Reading an antibody interface with a bacterial mRNA interferase

The starting design is an antibody Fv that sits on strands and loops of its target, a bacterial mRNA interferase, using loops from both its heavy chain (HC) and light chain (LC). The structures are computed, and each effect on binding comes from a calculation on the interface rather than an experiment.

Target: MHKEARRGDIWYVDWSPGRGSEQTGLRPAVIIQTDAANCNPRYPNTIVLTISTKGKAVPFHVPVNPSGGNGLQEKSFVKCEQILTISKERLIRRAGCLDDEQMEVVAAAIRRVLET

Starting design: VH: EVKLVESGGGLVQPGGSRKLSCAASGFTFSDFNMAWVRQAPGKGPEWVAFIKDDGGLKYYADTVTGRFTISRENAKNTLYLEMSSLRSEDTAMYYCARIDFYIHPVGPMDYWGQGTSVTVSS VL: DVVMTQTPLSLPVSLGDQASISCRSSQSLLAENLGNVLHWYLQKPGQSPKLLIYKASNRFSGVPDRFSGSGSGTDFTLKISRVEAEDLGVYFCSQTVQYPWTFGGGTKLEIK

Modelled complex:
């Protein structure tokens, strides 16, 4: 069953074959595309930020601790400079979502990286 | 009870074609990713193909790419493997397998069918 | 491709013995936020494989607690604390970290 991905969701994405990111294979990512496009069945793509356990002390690597709400198992980082468009078909399983406060931190980091 | 029943095997000449079916019951088929795995006589299993629950994503082993096509009909609870340009090295027992999306989105394969045999011989 | 190597190829035992089977991978199977993506299967004579252990150490539903899995990264072990006749067959390890998914060559558990 195709389940609808929404902005702020964390999904496990199948990155096979490798897409030039730090991580290959199955890895988490957060959806940042507007739900107007996410929920449109005629639009095949979404926009994500990669999530990794390997973060640096920089403002655009937003730390996220594991929680029942986000479905992560290790302390991780949302890498706000790693903005990728992917086919919605690569979204394998929803792990959870970021809360509103964390999404605001992520949104601010994106604006800073893109100078908007 | 989760049940997977393969069919469509048999004796085929080299260069020939076959379409395998796997009938699923005892679970909501459309919620699960599926795979085909084959096992040649006296050998370990070899993964053949993967299909996402909605049919939107498919992967193949290099040994079958371009010759085999995985597909599914969720309305009929049926998984398929279309095989063409068959070779002697395709001789194997073919299993369909369910991928447990609650444990791991792309494996393990928690339930396997009993298999259907394909023999490629002149 | 990730190569999976099992030892021993054959493991003769007496009923009631402890058995230990090794699986090594050519690459780490430890995946971020997923743990060790290594699974164990038993194939009894004339049957299809059945899942025993998933993600290195988790017993699948209905699997007796005499089966245990351990290891991390590239080295994994399956142990059977007291072998019973129903445990005889071929054991396979498998990885699903990356495509192609691969299996070990098998370890045959058999009576001395």
């Amino acid at each position: 069953m195709h389940k609808e991905a929404r902005r702020g969701d964390i999904w496990y994405v199948d990155w096979s074959p490798g897409r030039g990111s730090e991580q290959t294979g199955l890895r988490p990512a957060v959806i940042i595309q507007t739900d107007a496009a996410n929920c449109n069945p005629r639009y095949p793509n979404t926009i994500v930020l990669t999530i990794s356990t390997k973060g640096k002390a920089v403002p655009f690597h937003v730390p996220v601790n594991p929680s029942g709400g986000n479905g992560l198992q290790e302390k991780s980082f949302v890498k706000c400079e790693q903005i990728l468009t992917i086919s919605k078909e690569r979204l394998i399983r929803r792990a959870g979502c970021l809360d509103d406060e964390q999404m605001e931190v992520v949104a601010a980091a994106i604006r800073r990286v893109l100078e908007t | 009870e989760v049940k997977l029943v393969e069919s469509g095997g048999g004796l085929v000449q080299p260069g020939g074609s076959r379409k395998l079916s796997c009938a699923a019951s005892g679970f909501t088929f459309s919620d699960f990713n599926m795979a085909w795995v084959r096992q040649a006589p006296g050998k370990g299993p070899e993964w053949v193909a993967f299909i996402k629950d909605d049919g939107g994503l498919k992967y193949y082993a290099d040994t079958v790419t371009g010759r085999f096509t995985i597909s599914r009909e969720n309305a009929k609870n049926t998984l398929y493997l279309e095989m063409s340009s068959l070779r002697s090295e395709d001789t194997a027992m073919y299993y369909c397998a369910r991928i447990d999306f609650y444990i791991h989105p792309v494996g393990p394969m928690d339930y396997w069918g009993q298999g259907t045999s394909v023999t490629v011989s002149s | 491709d990730v190569v999976m190597t099992q030892t021993p190829l054959s493991l003769p035992v007496s009923l009631g013995d402890q058995a230990s089977i090794s699986c090594r991978s050519s690459q780490s199977l430890l995946a971020e936020n997923l743990g060790n993506v290594l699974h164990w299967y038993l194939q009894k004579p004339g049957q299809s494989p059945k899942l025993l252990i998933y993600k290195a150490s988790n017993r699948f539903s209905g699997v007796p607690d005499r089966f245990s899995g351990s290891g991390s990264g590239t080295d994994f072990t399956l142990k059977i604390s007291r072998v019973e006749a129903e445990d005889l067959g071929v054991y396979f390890c498998s990885q699903t970290v990356q495509y192609p998914w691969t299996f070990g060559g098998g370890t045959k558990l058999e009576i001395k």

Numbering runs sequentially along each chain, not by an antibody scheme. In CDR-H2, HC Lys52 lies against target Glu89 and Ile92, and HC Tyr59 against target Asp14 and Ser16. CDR-H3 covers target Leu26, Ile92 and Arg93, while CDR-L1 reaches target Tyr12, Thr53 and Glu74. Each step makes one swap in the reference, the best design so far.

Does the HC Phe101→Met variant gain or lose affinity compared with the starting design? Prediction: it gains affinity. In CDR-H3, phenylalanine rests on target Arg93 and hydrogen-bonds to it through its own backbone. Methionine keeps that bond but packs against target Ile92, whose branched surface may suit a flexible chain better than a flat ring. This variant becomes the reference.

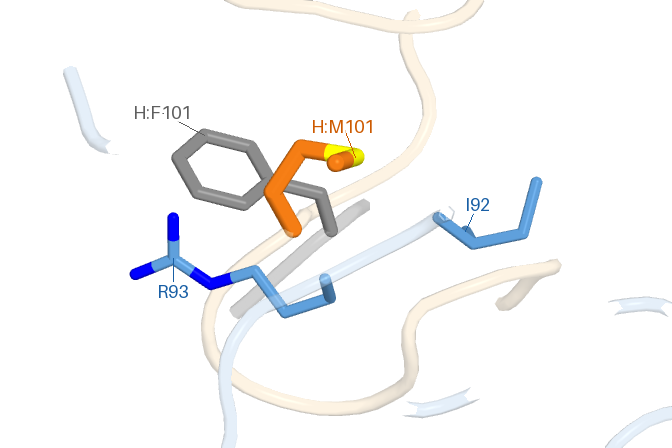
HC Phe101→Met near target Ile92 and Arg93, with the old side chain gray, the new one orange and target residues blue. Throughout, dashed lines are the polar contacts of just the one model drawn; the description keeps to bonds found in a majority of the models.

Does binding rise after HC Val106→Ala? Prediction: yes, it rises. This CDR-H3 valine packs on target Leu26, which alanine only grazes. Elsewhere, HC Leu57 meets target Arg90 and LC Asn33 meets target Pro28, while HC Pro105 leaves target Leu26 and Ile92 and HC Met101 loses its backbone bond. Less bulk may let the whole interface resettle. The swap is carried forward.

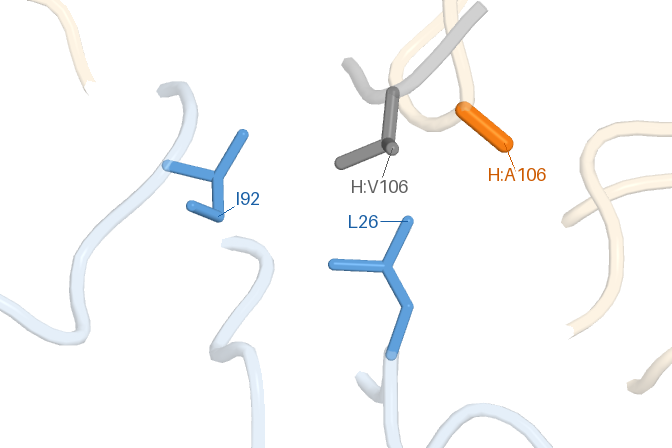
HC Val106→Ala with target Leu26 and Ile92.

Does LC Gly35→Tyr make this binder stickier? Prediction: no, far less sticky. The CDR-L1 glycine hardly reaches target Gln73, whereas tyrosine packs against target Glu74 and hydrogen-bonds to it. These additions do not explain the drop; perhaps the loop needs glycine's backbone freedom.

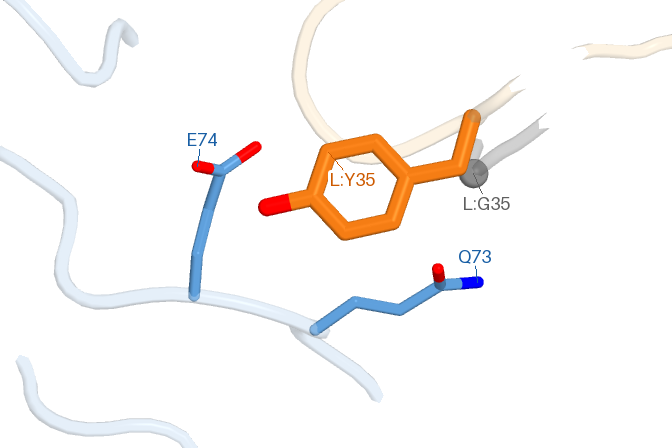
LC Gly35→Tyr with target Gln73 and Glu74.

How does LC Leu34→Ile stack up against the reference? Prediction: behind it. Leucine in CDR-L1 spans target Tyr12 and Leu26, but isoleucine holds only Tyr12, and neighboring LC Asn33 loses a hydrogen bond to target Gln73. Branching closer to the backbone seems to fit this hydrophobic patch less well.

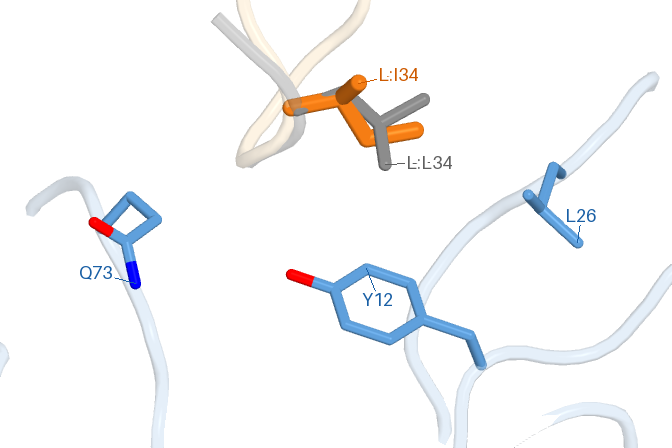
LC Leu34→Ile with target Tyr12, Leu26 and Gln73.

Is affinity gained or lost with HC Pro105→Ile? Prediction: it is lost, by a wide margin. The CDR-H3 proline lies on target Tyr12 and Arg93. Isoleucine keeps both and adds target Leu26, yet in CDR-H2, HC Lys52 and HC Leu57 lose contacts with target Glu89. Proline's ring may hold a loop shape that positions the rest of the binder.

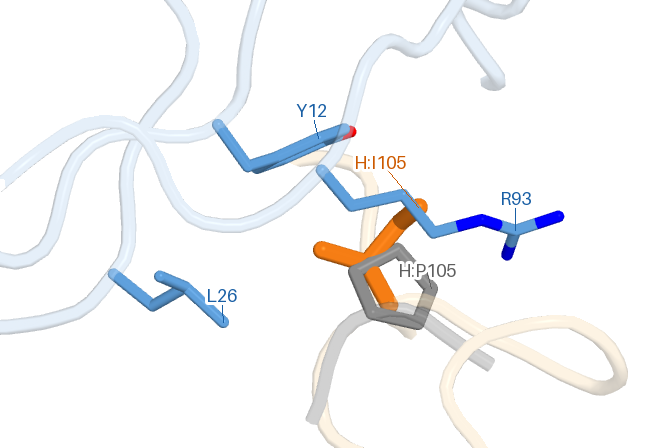
HC Pro105→Ile with target Tyr12, Leu26 and Arg93.

Will binding rise after HC Tyr59→Thr? Prediction: no, it falls. The CDR-H2 tyrosine packs on target Asp14 and Ser16 and hydrogen-bonds to Asp14. Threonine also carries a hydroxyl, but makes no lasting contact, probably because it is too short. The reference stays.

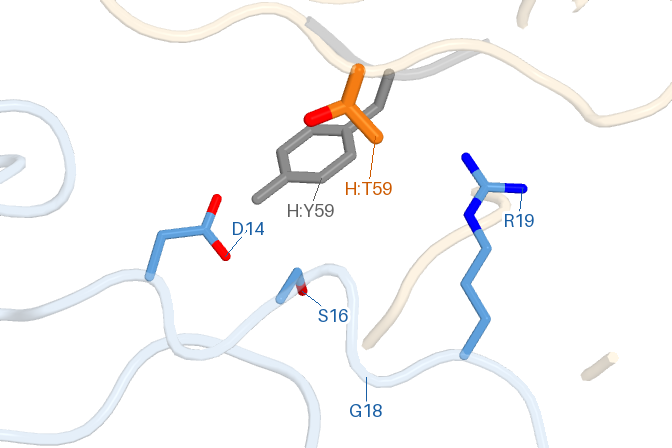
HC Tyr59→Thr with target Asp14, Ser16, Gly18 and Arg19.

Is the binder stickier with LC Val97→Thr? Prediction: no, about equally sticky. Valine in CDR-L3 just brushes target Thr24, and the similarly shaped threonine has no steady partner. Polarity apparently matters little at this edge. The swap is not kept.

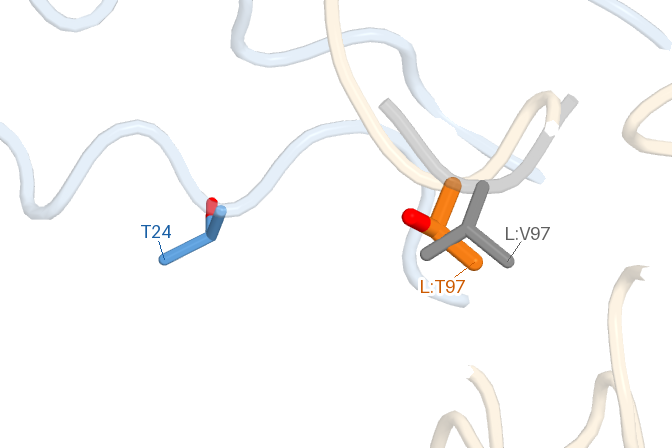
LC Val97→Thr with target Thr24.

Where does HC Pro105→Ala stand against the reference? Prediction: behind it. Like isoleucine, alanine retains proline's contacts with target Tyr12 and Arg93 and adds Leu26, while HC Lys52 and HC Leu57 again give up contacts. That both a small and a bulky replacement fall short suggests that proline's backbone constraint matters.

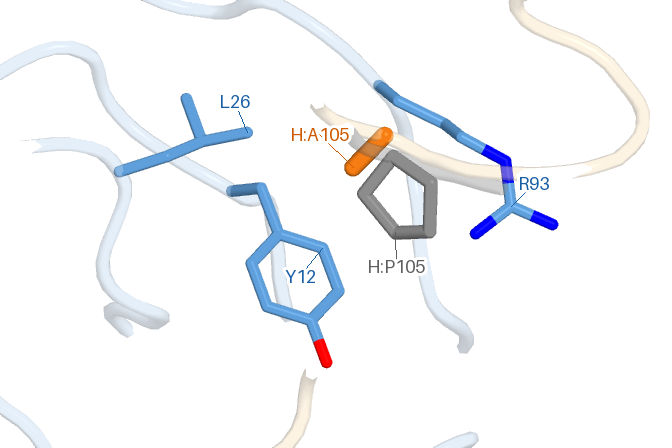
HC Pro105→Ala with target Tyr12, Leu26 and Arg93.

Does the HC Tyr102→Arg variant gain or lose affinity? Prediction: it loses affinity. This CDR-H3 tyrosine packs against target Met1 and Arg93, with a backbone hydrogen bond to Arg93. Arginine keeps only the bond, and HC Met101 slips off target Ile92. An aromatic face is likely a better neighbor for Arg93 than another positive charge.

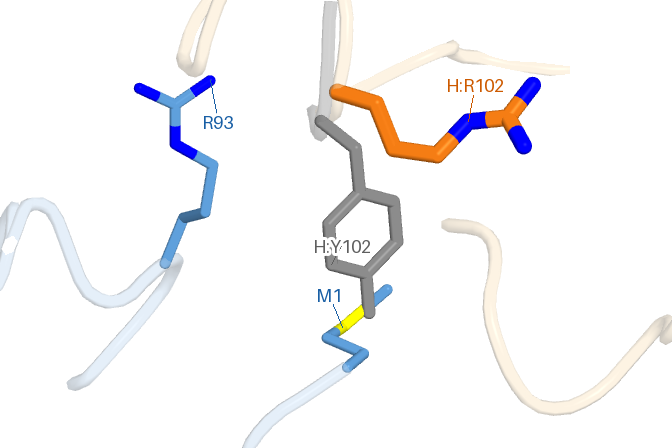
HC Tyr102→Arg with target Met1 and Arg93.

Does binding go up after LC Ala31→His? Prediction: no, it falls steeply. Alanine in CDR-L1 has only a glancing contact with target Glu74. Histidine hydrogen-bonds to target Arg27 and the backbone of target Leu26, but across the interface HC Leu57 leaves target Asp14 and Arg90, and HC Tyr59 leaves target Ser16. The larger ring may nudge the binder out of position.

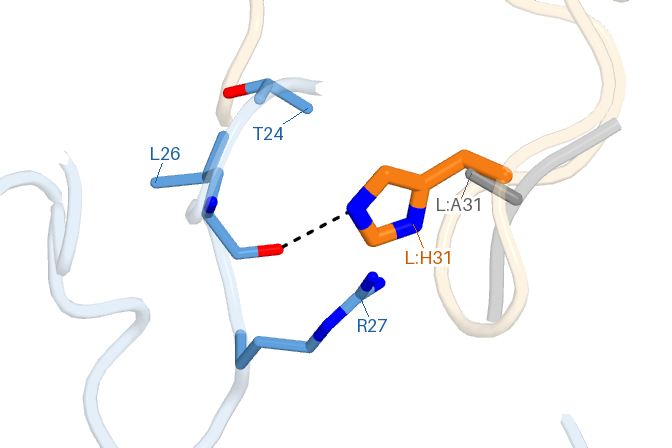
LC Ala31→His with target Thr24, Leu26 and Arg27.

Does HC Lys52→Val make the binder stickier? Prediction: no, much less sticky. The CDR-H2 lysine packs along target Glu89 and Ile92 and hydrogen-bonds to the backbones of target Glu89 and Leu91. Valine has neither that reach nor an amine, so an anchor is plausibly lost. The variant cannot be placed reliably on the target, leaving its contacts uncertain.

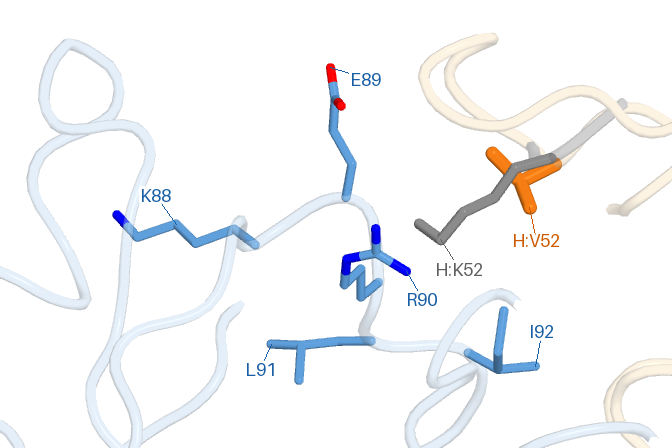
HC Lys52→Val, laid onto the reference's pose, with target Lys88, Glu89, Arg90, Leu91 and Ile92.

How does HC Asp54→Thr compare with the reference? Prediction: ahead of it. The CDR-H2 aspartate scarcely contacts target Glu89, which shares its negative charge. Neutral threonine hydrogen-bonds to Glu89, and HC Lys52 trades its bond to that residue's backbone for a salt bridge. Better charge pairing seems to outweigh HC Leu57's lost packing on target Glu89 and Arg90. This variant becomes the reference.

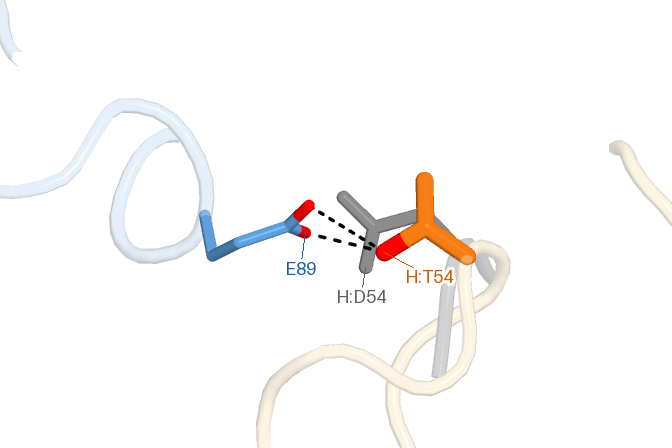
HC Asp54→Thr with target Glu89.

Is affinity gained or lost with HC Tyr102→Pro? Prediction: it is lost. Proline makes only faint contact with target Arg93, giving up tyrosine's packing there and on target Met1, along with the backbone hydrogen bond. Arginine also lost that packing, so the aromatic ring looks like the common missing piece.

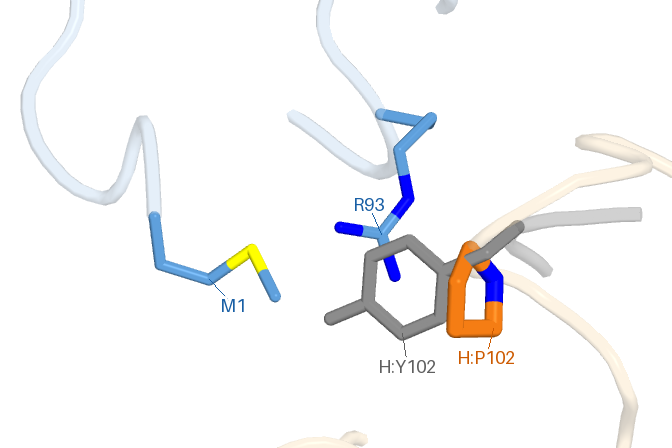
HC Tyr102→Pro with target Met1 and Arg93.

Does binding rise after LC Leu34→Phe? Prediction: no, it falls sharply. Phenylalanine still touches target Tyr12 and Leu26, but LC Asn33 loses its backbone hydrogen bond to Tyr12, and HC Tyr102 no longer packs on target Arg93. Taken with isoleucine, this suggests that the patch needs leucine's shape as well as its hydrophobicity.

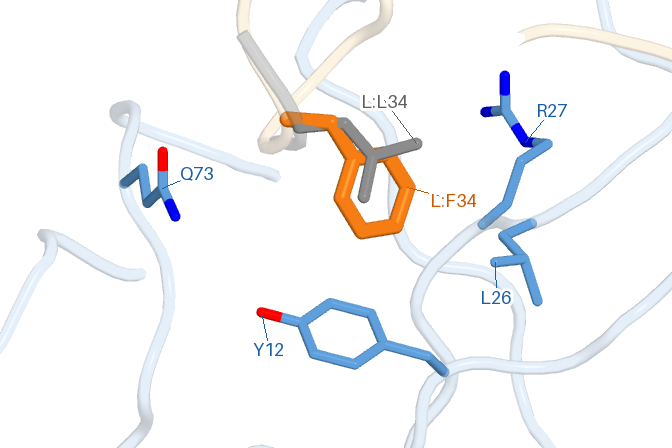
LC Leu34→Phe with target Tyr12, Leu26, Arg27 and Gln73.

The best design overall combines HC Phe101→Met, HC Val106→Ala and HC Asp54→Thr. It is predicted to bind far better than the start, with a confidently modelled interface.

Final design: VH: EVKLVESGGGLVQPGGSRKLSCAASGFTFSDFNMAWVRQAPGKGPEWVAFIKDTGGLKYYADTVTGRFTISRENAKNTLYLEMSSLRSEDTAMYYCARIDMYIHPAGPMDYWGQGTSVTVSS VL: DVVMTQTPLSLPVSLGDQASISCRSSQSLLAENLGNVLHWYLQKPGQSPKLLIYKASNRFSGVPDRFSGSGSGTDFTLKISRVEAEDLGVYFCSQTVQYPWTFGGGTKLEIK

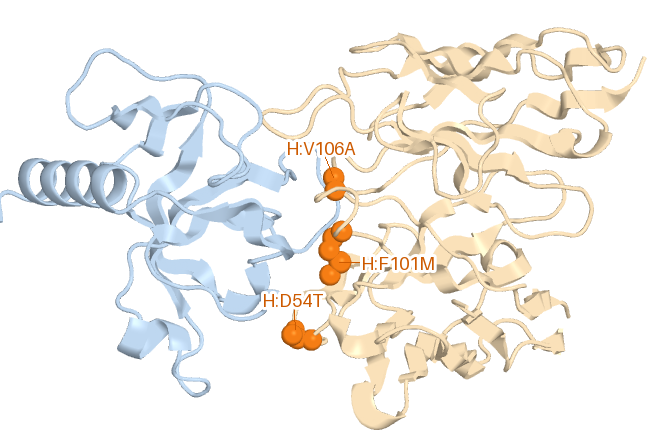
The final complex, with the target pale blue, the binder pale orange and side chains that differ from the start as orange spheres.

What does this target want? Around target Glu89, the predictions favor the long, positive HC Lys52 beside a neutral hydrogen-bond donor, HC Thr54. Along target Ile92 and Arg93, they favor flexible HC Met101, aromatic HC Tyr102 and rigid HC Pro105, with a small alanine at HC position 106. HC Tyr59 supplies the reach to target Asp14 and Ser16, and LC Leu34 fits target Tyr12 and Leu26.

Other modelled contacts go untested by swaps: HC Asp31 and HC Asp53 pair with target Lys3, LC Glu32 pairs with target Arg27 and Lys54, and LC Asn33 hydrogen-bonds around target Gln73 and Glu74.

The predictions weigh against bulk at LC positions 31 and 35, a negative charge facing target Glu89, shortening HC Lys52 or HC Tyr59, and replacing HC Tyr102, HC Pro105 or LC Leu34. Above all, they favor judging a swap by the whole interface, since a new local contact can come with losses elsewhere.